The target is an NADPH-dependent FMN reductase-like domain-containing protein from Clostridia.

Target sequence: MKTLFIYFSYTGSGDLVAERLASKGAEVRKVQMKKALPRSFFFGILKGGFLALTKKKSALLDWNKNIEGYDHIIIGSPIWNARISSPINTVLSSLSLENKPLTFVFYAGSGTGKNAEMRVANEYPNAKVLFLKEPKKYQEELDKLDPLL

Starting minibinder sequence: DDEDFLENLLGYLEDPDFRKDKRMLRRIAREYKRLFGEPDEFNPDKVLEVFREVLKEFYPEDVEDFEELIDGNELAQNVFARIIYSTILLFLKQ

All structures and binding effects described here are computed, not measured.

## Variant 1: positions 21 and 61

Changing binder Asp21 to Thr and Glu61 to Asp is predicted to be very harmful. In the starting design, Asp21 hydrogen-bonds to target Ser40 and the backbone of Phe41 and Phe42, while Glu61 forms a salt bridge with target Arg39. The variant cannot be placed reliably on the target. Threonine lacks aspartate's carboxylate, a good acceptor for backbone NH groups, and Asp61 has less reach, so either substitution could be responsible. The starting design remains the current lead.

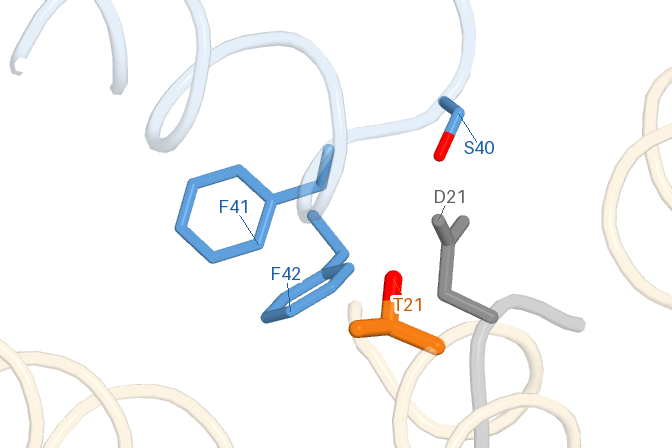
Binder Asp21 to Thr beside target Ser40, Phe41 and Phe42, with the old side chain gray, the new one orange and target residues blue. In every panel, a dashed line is a polar contact in that particular model; the text follows the consensus of the predictions, so the two can differ.

## Variant 2: positions 1 and 65

With binder Asp1 to Glu and Asp65 to Leu, the design is predicted to bind much worse. Position 1 loses its backbone hydrogen bond to target Asn81. Leu65 rests against target Pro38 and Phe43 but cannot replace the salt bridges from Asp65 to target Lys35 and Lys47. Leaving these lysines without that acid is a plausible cost.

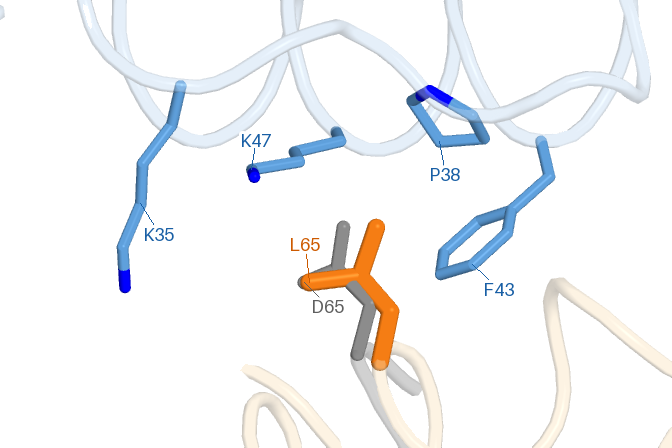
Binder Asp65 to Leu, with target Lys35, Pro38, Phe43 and Lys47.

## Variant 3: positions 68 and 83

The calculation favors binder Glu68 to Arg together with Ile83 to Gln. Arg68 replaces a salt bridge to target Lys35 with a nearby like charge, and Gln83, in helix 5, touches target Leu46 as isoleucine did. Binder Phe80 gains contact with target Lys47, while binder Val79 leaves target Phe50. These contacts do not explain the gain. Both substitutions enter the current lead.

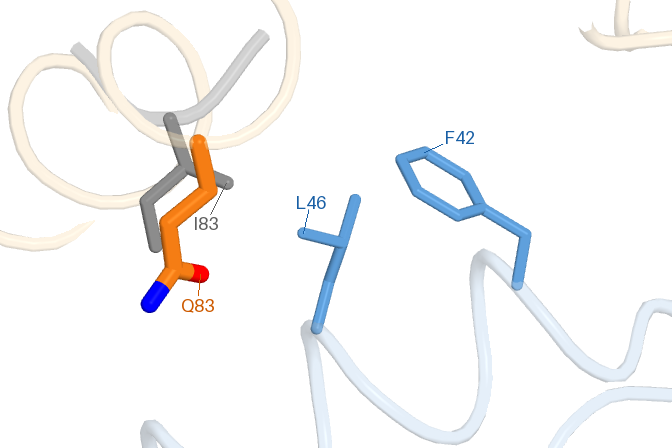
Binder Ile83 to Gln, with target Phe42 and Leu46.

## Variant 4: positions 5 and 24

Binder Phe5 to Ala plus Met24 to Glu is expected to reduce affinity sharply. In the current lead, Phe5 of helix 1 covers target Phe42, Ile45 and Leu46, and Met24 of helix 2 also meets that phenylalanine. No dependable binding arrangement emerges for the variant. Removing a ring and bringing a charge to this hydrophobic patch could each contribute.

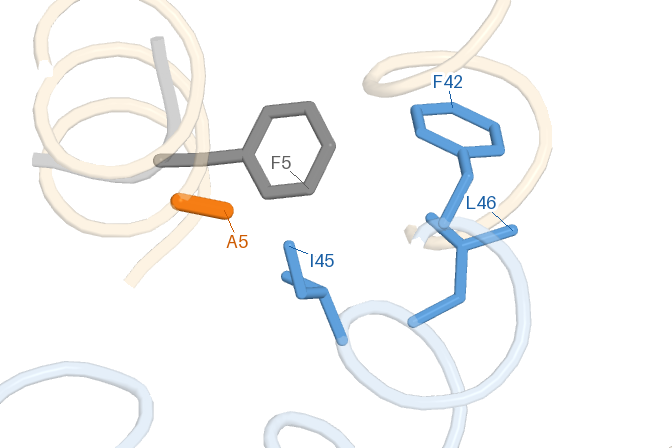
Binder Phe5 to Ala, overlaid on the current lead's pose, with target Phe42, Ile45 and Leu46.

## Variant 5: positions 18 and 87

Substituting binder Phe18 to Lys and Thr87 to Gln is predicted to be harmless, with no clear gain. Lys18, in a loop, loses target Thr11 but still lies against target Phe41, perhaps using its hydrocarbon stem. Gln87 keeps threonine's contact with target Phe42. The current lead stands.

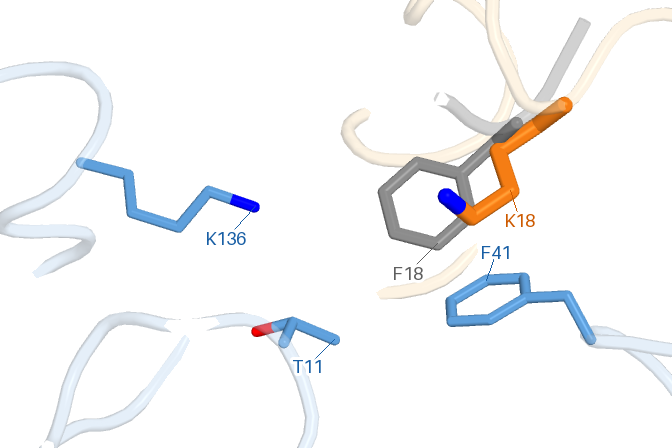
Binder Phe18 to Lys, with target Thr11, Phe41 and Lys136.

## Variant 6: positions 18 and 62

Binder Phe18 to Asp with Asp62 to Glu is strongly disfavored by the calculation. Asp62, in helix 4, normally nestles against target Pro38, Arg39 and Phe43 and hydrogen-bonds to the backbone of Arg39 and Ser40. The variant's placement is uncertain. A longer acid may miss those backbone groups, and Asp18 offers target Phe41 little nonpolar surface.

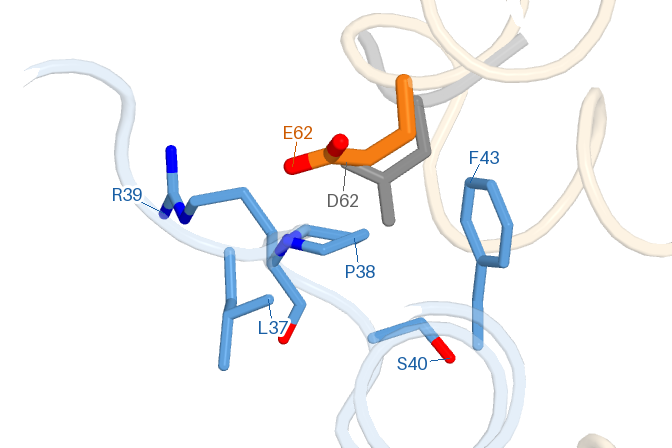
Binder Asp62 to Glu, overlaid on the current lead's pose, with target Leu37, Pro38, Arg39, Ser40 and Phe43.

## Variant 7: positions 12 and 83

Binder Tyr12 to Glu and Gln83 to Val are together expected to hurt. Glu12 stays on target Phe41 and adds a salt bridge to target Lys136, while Val83 touches target Phe42 as well as Leu46. Elsewhere, binder Phe5 loses target Leu46, and binder Glu61 loses its salt bridge to target Arg39. New contacts at the substituted positions do not guarantee a better interface.

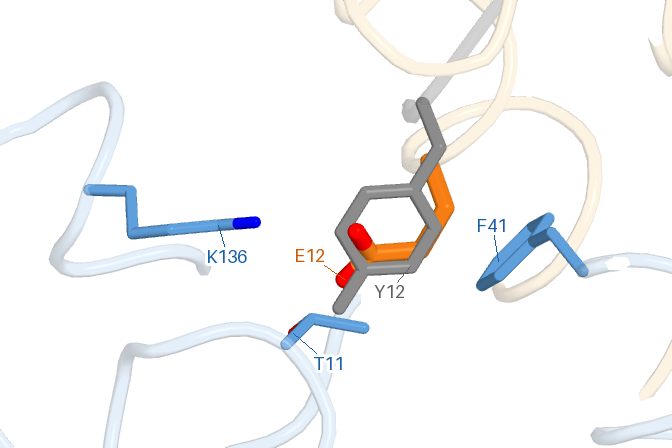
Binder Tyr12 to Glu, with target Thr11, Phe41 and Lys136.

## Variant 8: positions 79 and 80

Binder Val79 to Ala with Phe80 to Leu leaves predicted binding about the same. Val79 only grazes target Leu53, whereas Ala79 meets target Phe50. Leu80 gives up target Lys47 but retains Leu46 and Phe50, suggesting that smaller hydrophobic side chains suffice here. Neither is carried forward.

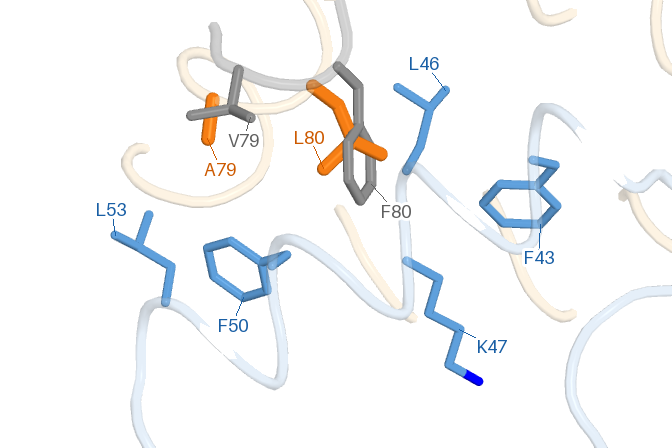
Binder Phe80 to Leu and Val79 to Ala, with target Phe43, Leu46, Lys47, Phe50 and Leu53.

## Variant 9: positions 12 and 18

Changing binder Tyr12 to Gln and Phe18 to Tyr is expected to enhance affinity. Both positions remain against target Phe41, and position 18 loses target Thr11. The contacts offer no clear reason for the improvement, though position 12 evidently needs no aromatic ring. This variant becomes the current lead.

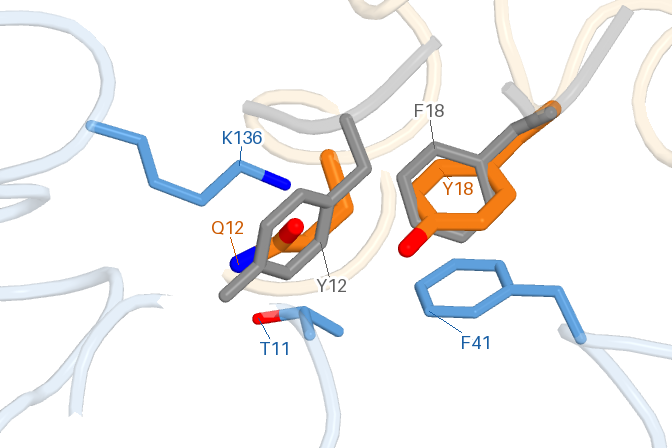
Binder Phe18 to Tyr and Tyr12 to Gln, with target Thr11, Phe41 and Lys136.

## Variant 10: positions 12 and 65

Binder Gln12 to Pro plus Asp65 to Glu is predicted to be helpful. Pro12 still touches target Phe41, and Glu65 preserves the salt bridges to target Lys35 and Lys47. Binder Asp4 gains hydrogen bonds to the backbone of target Asn81 and Ala82, while some packing on target Phe42, Leu46 and Phe50 is lost. Proline can bend a helix and may reposition the start of helix 1, but its effect is not isolated. Both substitutions join the current lead.

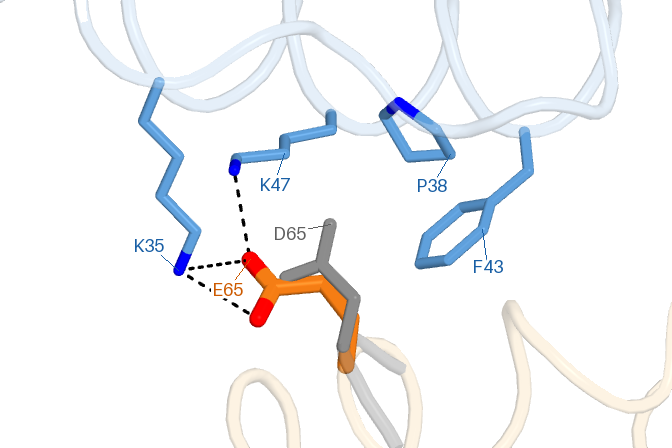
Binder Asp65 to Glu, with target Lys35, Pro38, Phe43 and Lys47.

## Variant 11: positions 5 and 59

A variant carrying binder Phe5 to Trp and Tyr59 to Gln is predicted to bind worse. Trp5 keeps target Phe42, Ile45 and Leu46, and Gln59, in a loop, keeps target Arg39 and Ser40. However, binder Asp4 loses its hydrogen bonds to target Asn81 and Ala82. The bulkier ring may displace its neighbor, or glutamine may cover the target less well than tyrosine.

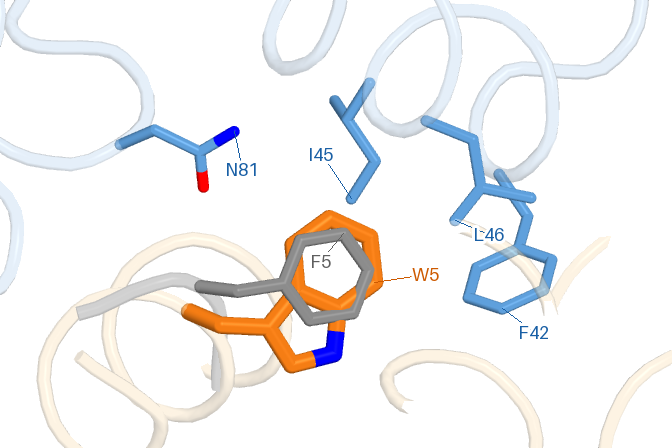
Binder Phe5 to Trp, with target Phe42, Ile45, Leu46 and Asn81.

## Variant 12: positions 4 and 61

The calculation is indifferent to binder Asp4 to Glu with Glu61 to Gln. Glu4 loses aspartate's backbone hydrogen bonds and only brushes target Ala82, Ser110 and Thr112. Gln61 touches target Arg39 without a salt bridge. Binder Asn8 switches a hydrogen bond from target Ile79 to Ser110. The lost bonds thus appear dispensable, and the current lead is unchanged.

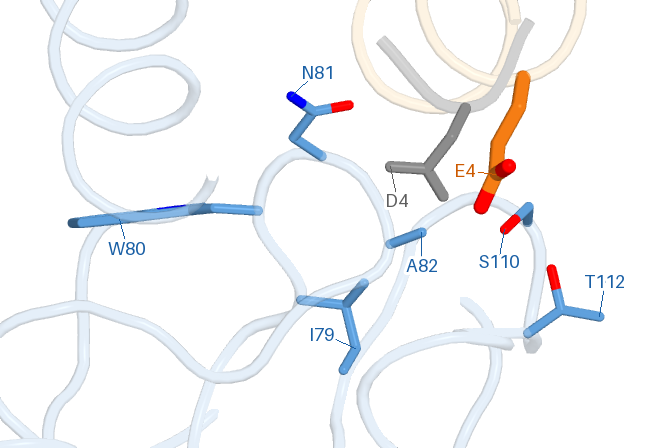
Binder Asp4 to Glu, with target Ile79, Trp80, Asn81, Ala82, Ser110 and Thr112.

## Variant 13: positions 18 and 59

Binder Tyr18 to Pro and Tyr59 to Asp are expected to hurt badly in combination. Pro18 no longer holds target Phe41, and Asp59 keeps target Ser40 but loses Arg39 despite their opposite charges. The binder shifts, and its Asp4 leaves target Asn81 and Ala82. Both loop positions may need longer side chains to reach their partners.

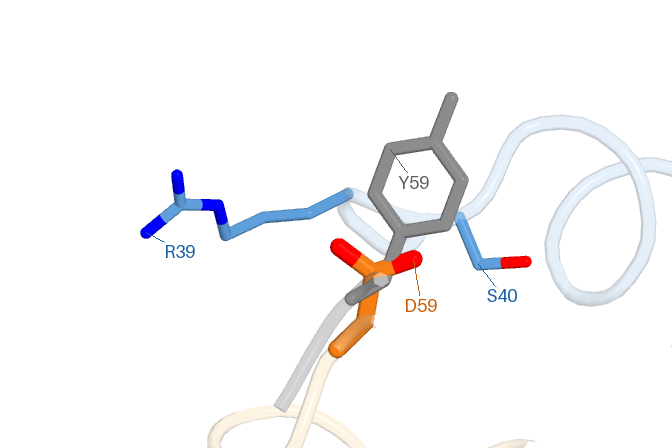
Binder Tyr59 to Asp, with target Arg39 and Ser40.

## Variant 14: positions 55 and 61

The pairing of binder Leu55 to Ala with Glu61 to Arg is predicted to be harmful. Ala55, in helix 3, still touches target Phe43, and other binder residues close in on that ring. Arg61 puts a positive charge beside target Arg39, which loses packing from binder Tyr59 and Asp62. Since a neutral residue is tolerated at 61, repulsion or the smaller Ala55 seems a likelier cause than the missing salt bridge.

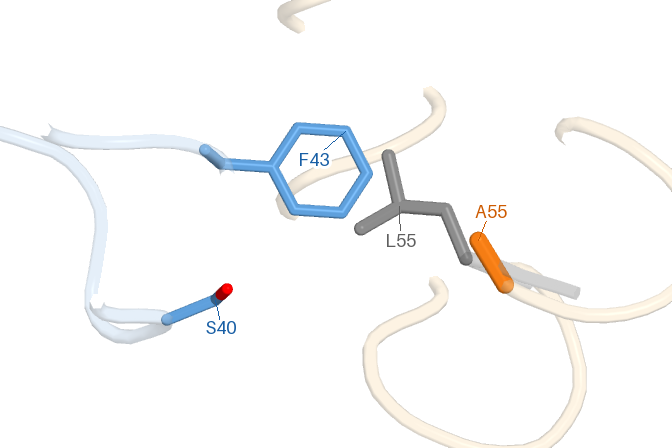
Binder Leu55 to Ala, with target Ser40 and Phe43.

## Variant 15: positions 65 and 66

Binder Glu65 to Leu with Phe66 to Tyr is expected to reduce affinity. Tyr66 keeps the contact with target Phe43. Leu65 again settles against target Pro38 and Phe43, giving up the salt bridges to Lys35 and Lys47. Both Leu65 variants fare poorly, which suggests a preference for an acid, although each carries another substitution.

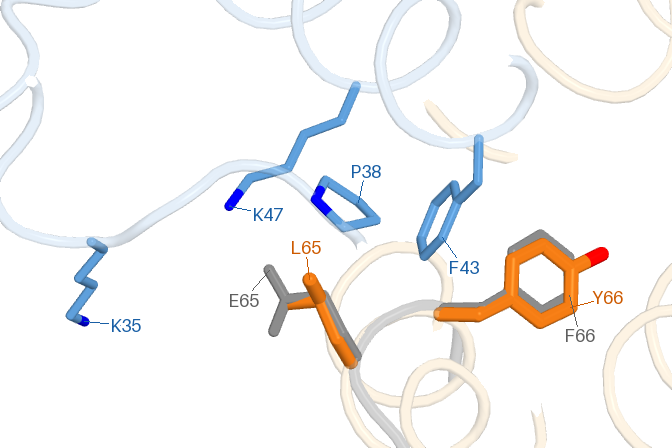
Binder Glu65 to Leu and Phe66 to Tyr, with target Lys35, Pro38, Phe43 and Lys47.

## Variant 16: positions 7 and 69

Little change in affinity is predicted for binder Glu7 to Lys plus Leu69 to Glu. Position 7 touches target Ser110 with either charge. Glu69 trades packing on target Phe43 for a salt bridge to Lys47, while binder Glu65 loses its bridge to target Lys35. Gains and losses may cancel, and the current lead is retained.

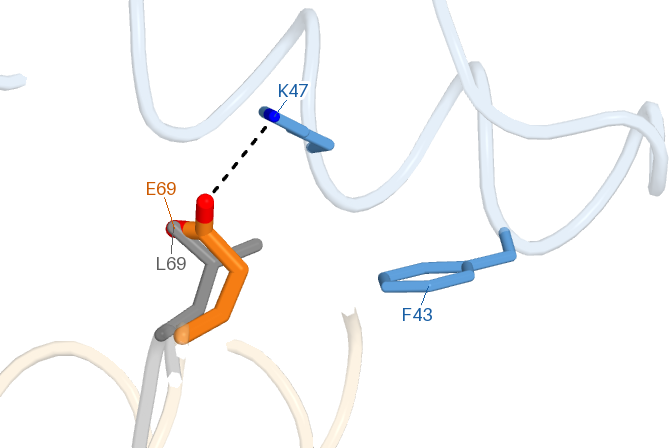
Binder Leu69 to Glu, with target Phe43 and Lys47.

## Variant 17: positions 9 and 73

Binder Leu9 to Ile and Asn73 to Gln are expected neither to help nor to hurt. Like leucine, Ile9 packs against target Phe41, Phe42 and Ile45. Position 73 loses only a marginal contact with target Phe50. Neither substitution is kept.

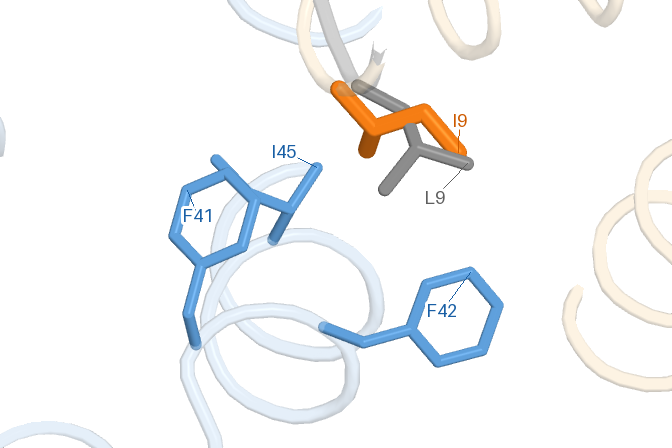
Binder Leu9 to Ile, with target Phe41, Phe42 and Ile45.

## What this target wants

Variant 10 is the best overall and is predicted to bind far better than the starting design, with a confidently modelled interface. It carries Tyr12 to Pro, Phe18 to Tyr, Asp65 to Glu, Glu68 to Arg and Ile83 to Gln.

Final sequence: DDEDFLENLLGPLEDPDYRKDKRMLRRIAREYKRLFGEPDEFNPDKVLEVFREVLKEFYPEDVEEFERLIDGNELAQNVFARQIYSTILLFLKQ

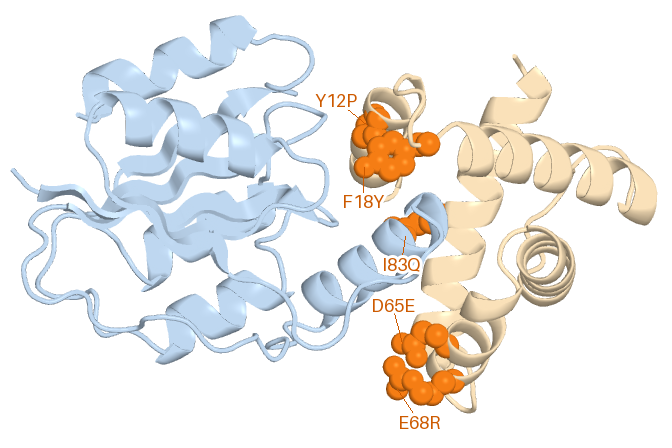
The final complex, with the target pale blue, the binder pale orange and side chains that differ from the start as orange spheres.

Because substitutions come in pairs, preferences at single positions are inferences. The predictions favor hydrophobic cover for the target's helical patch of Phe41, Phe42, Phe43, Ile45, Leu46 and Phe50. Binder Phe5, Leu9, Met24, Leu25, Phe51, Leu55, Phe66, Phe80 and Ile84 supply much of it. Phenylalanine appears to suit position 5, while similar hydrophobic residues are tolerated at 9 and 80.

Around this patch, the predictions favor aspartates at binder positions 21 and 62, which bond to the target backbone from Arg39 to Phe42, and an acid at 65 facing target Lys35 and Lys47. They also favor long or aromatic side chains at binder 18 and tyrosine at 59. The salt bridges from binder 61 and 68 appear optional.

The calculation disfavors variants that replace either key aspartate, shrink or enlarge binder Phe5, shorten the side chains at 18 and 59, put leucine at 65, or place a charge at 24 or a positive one at 61.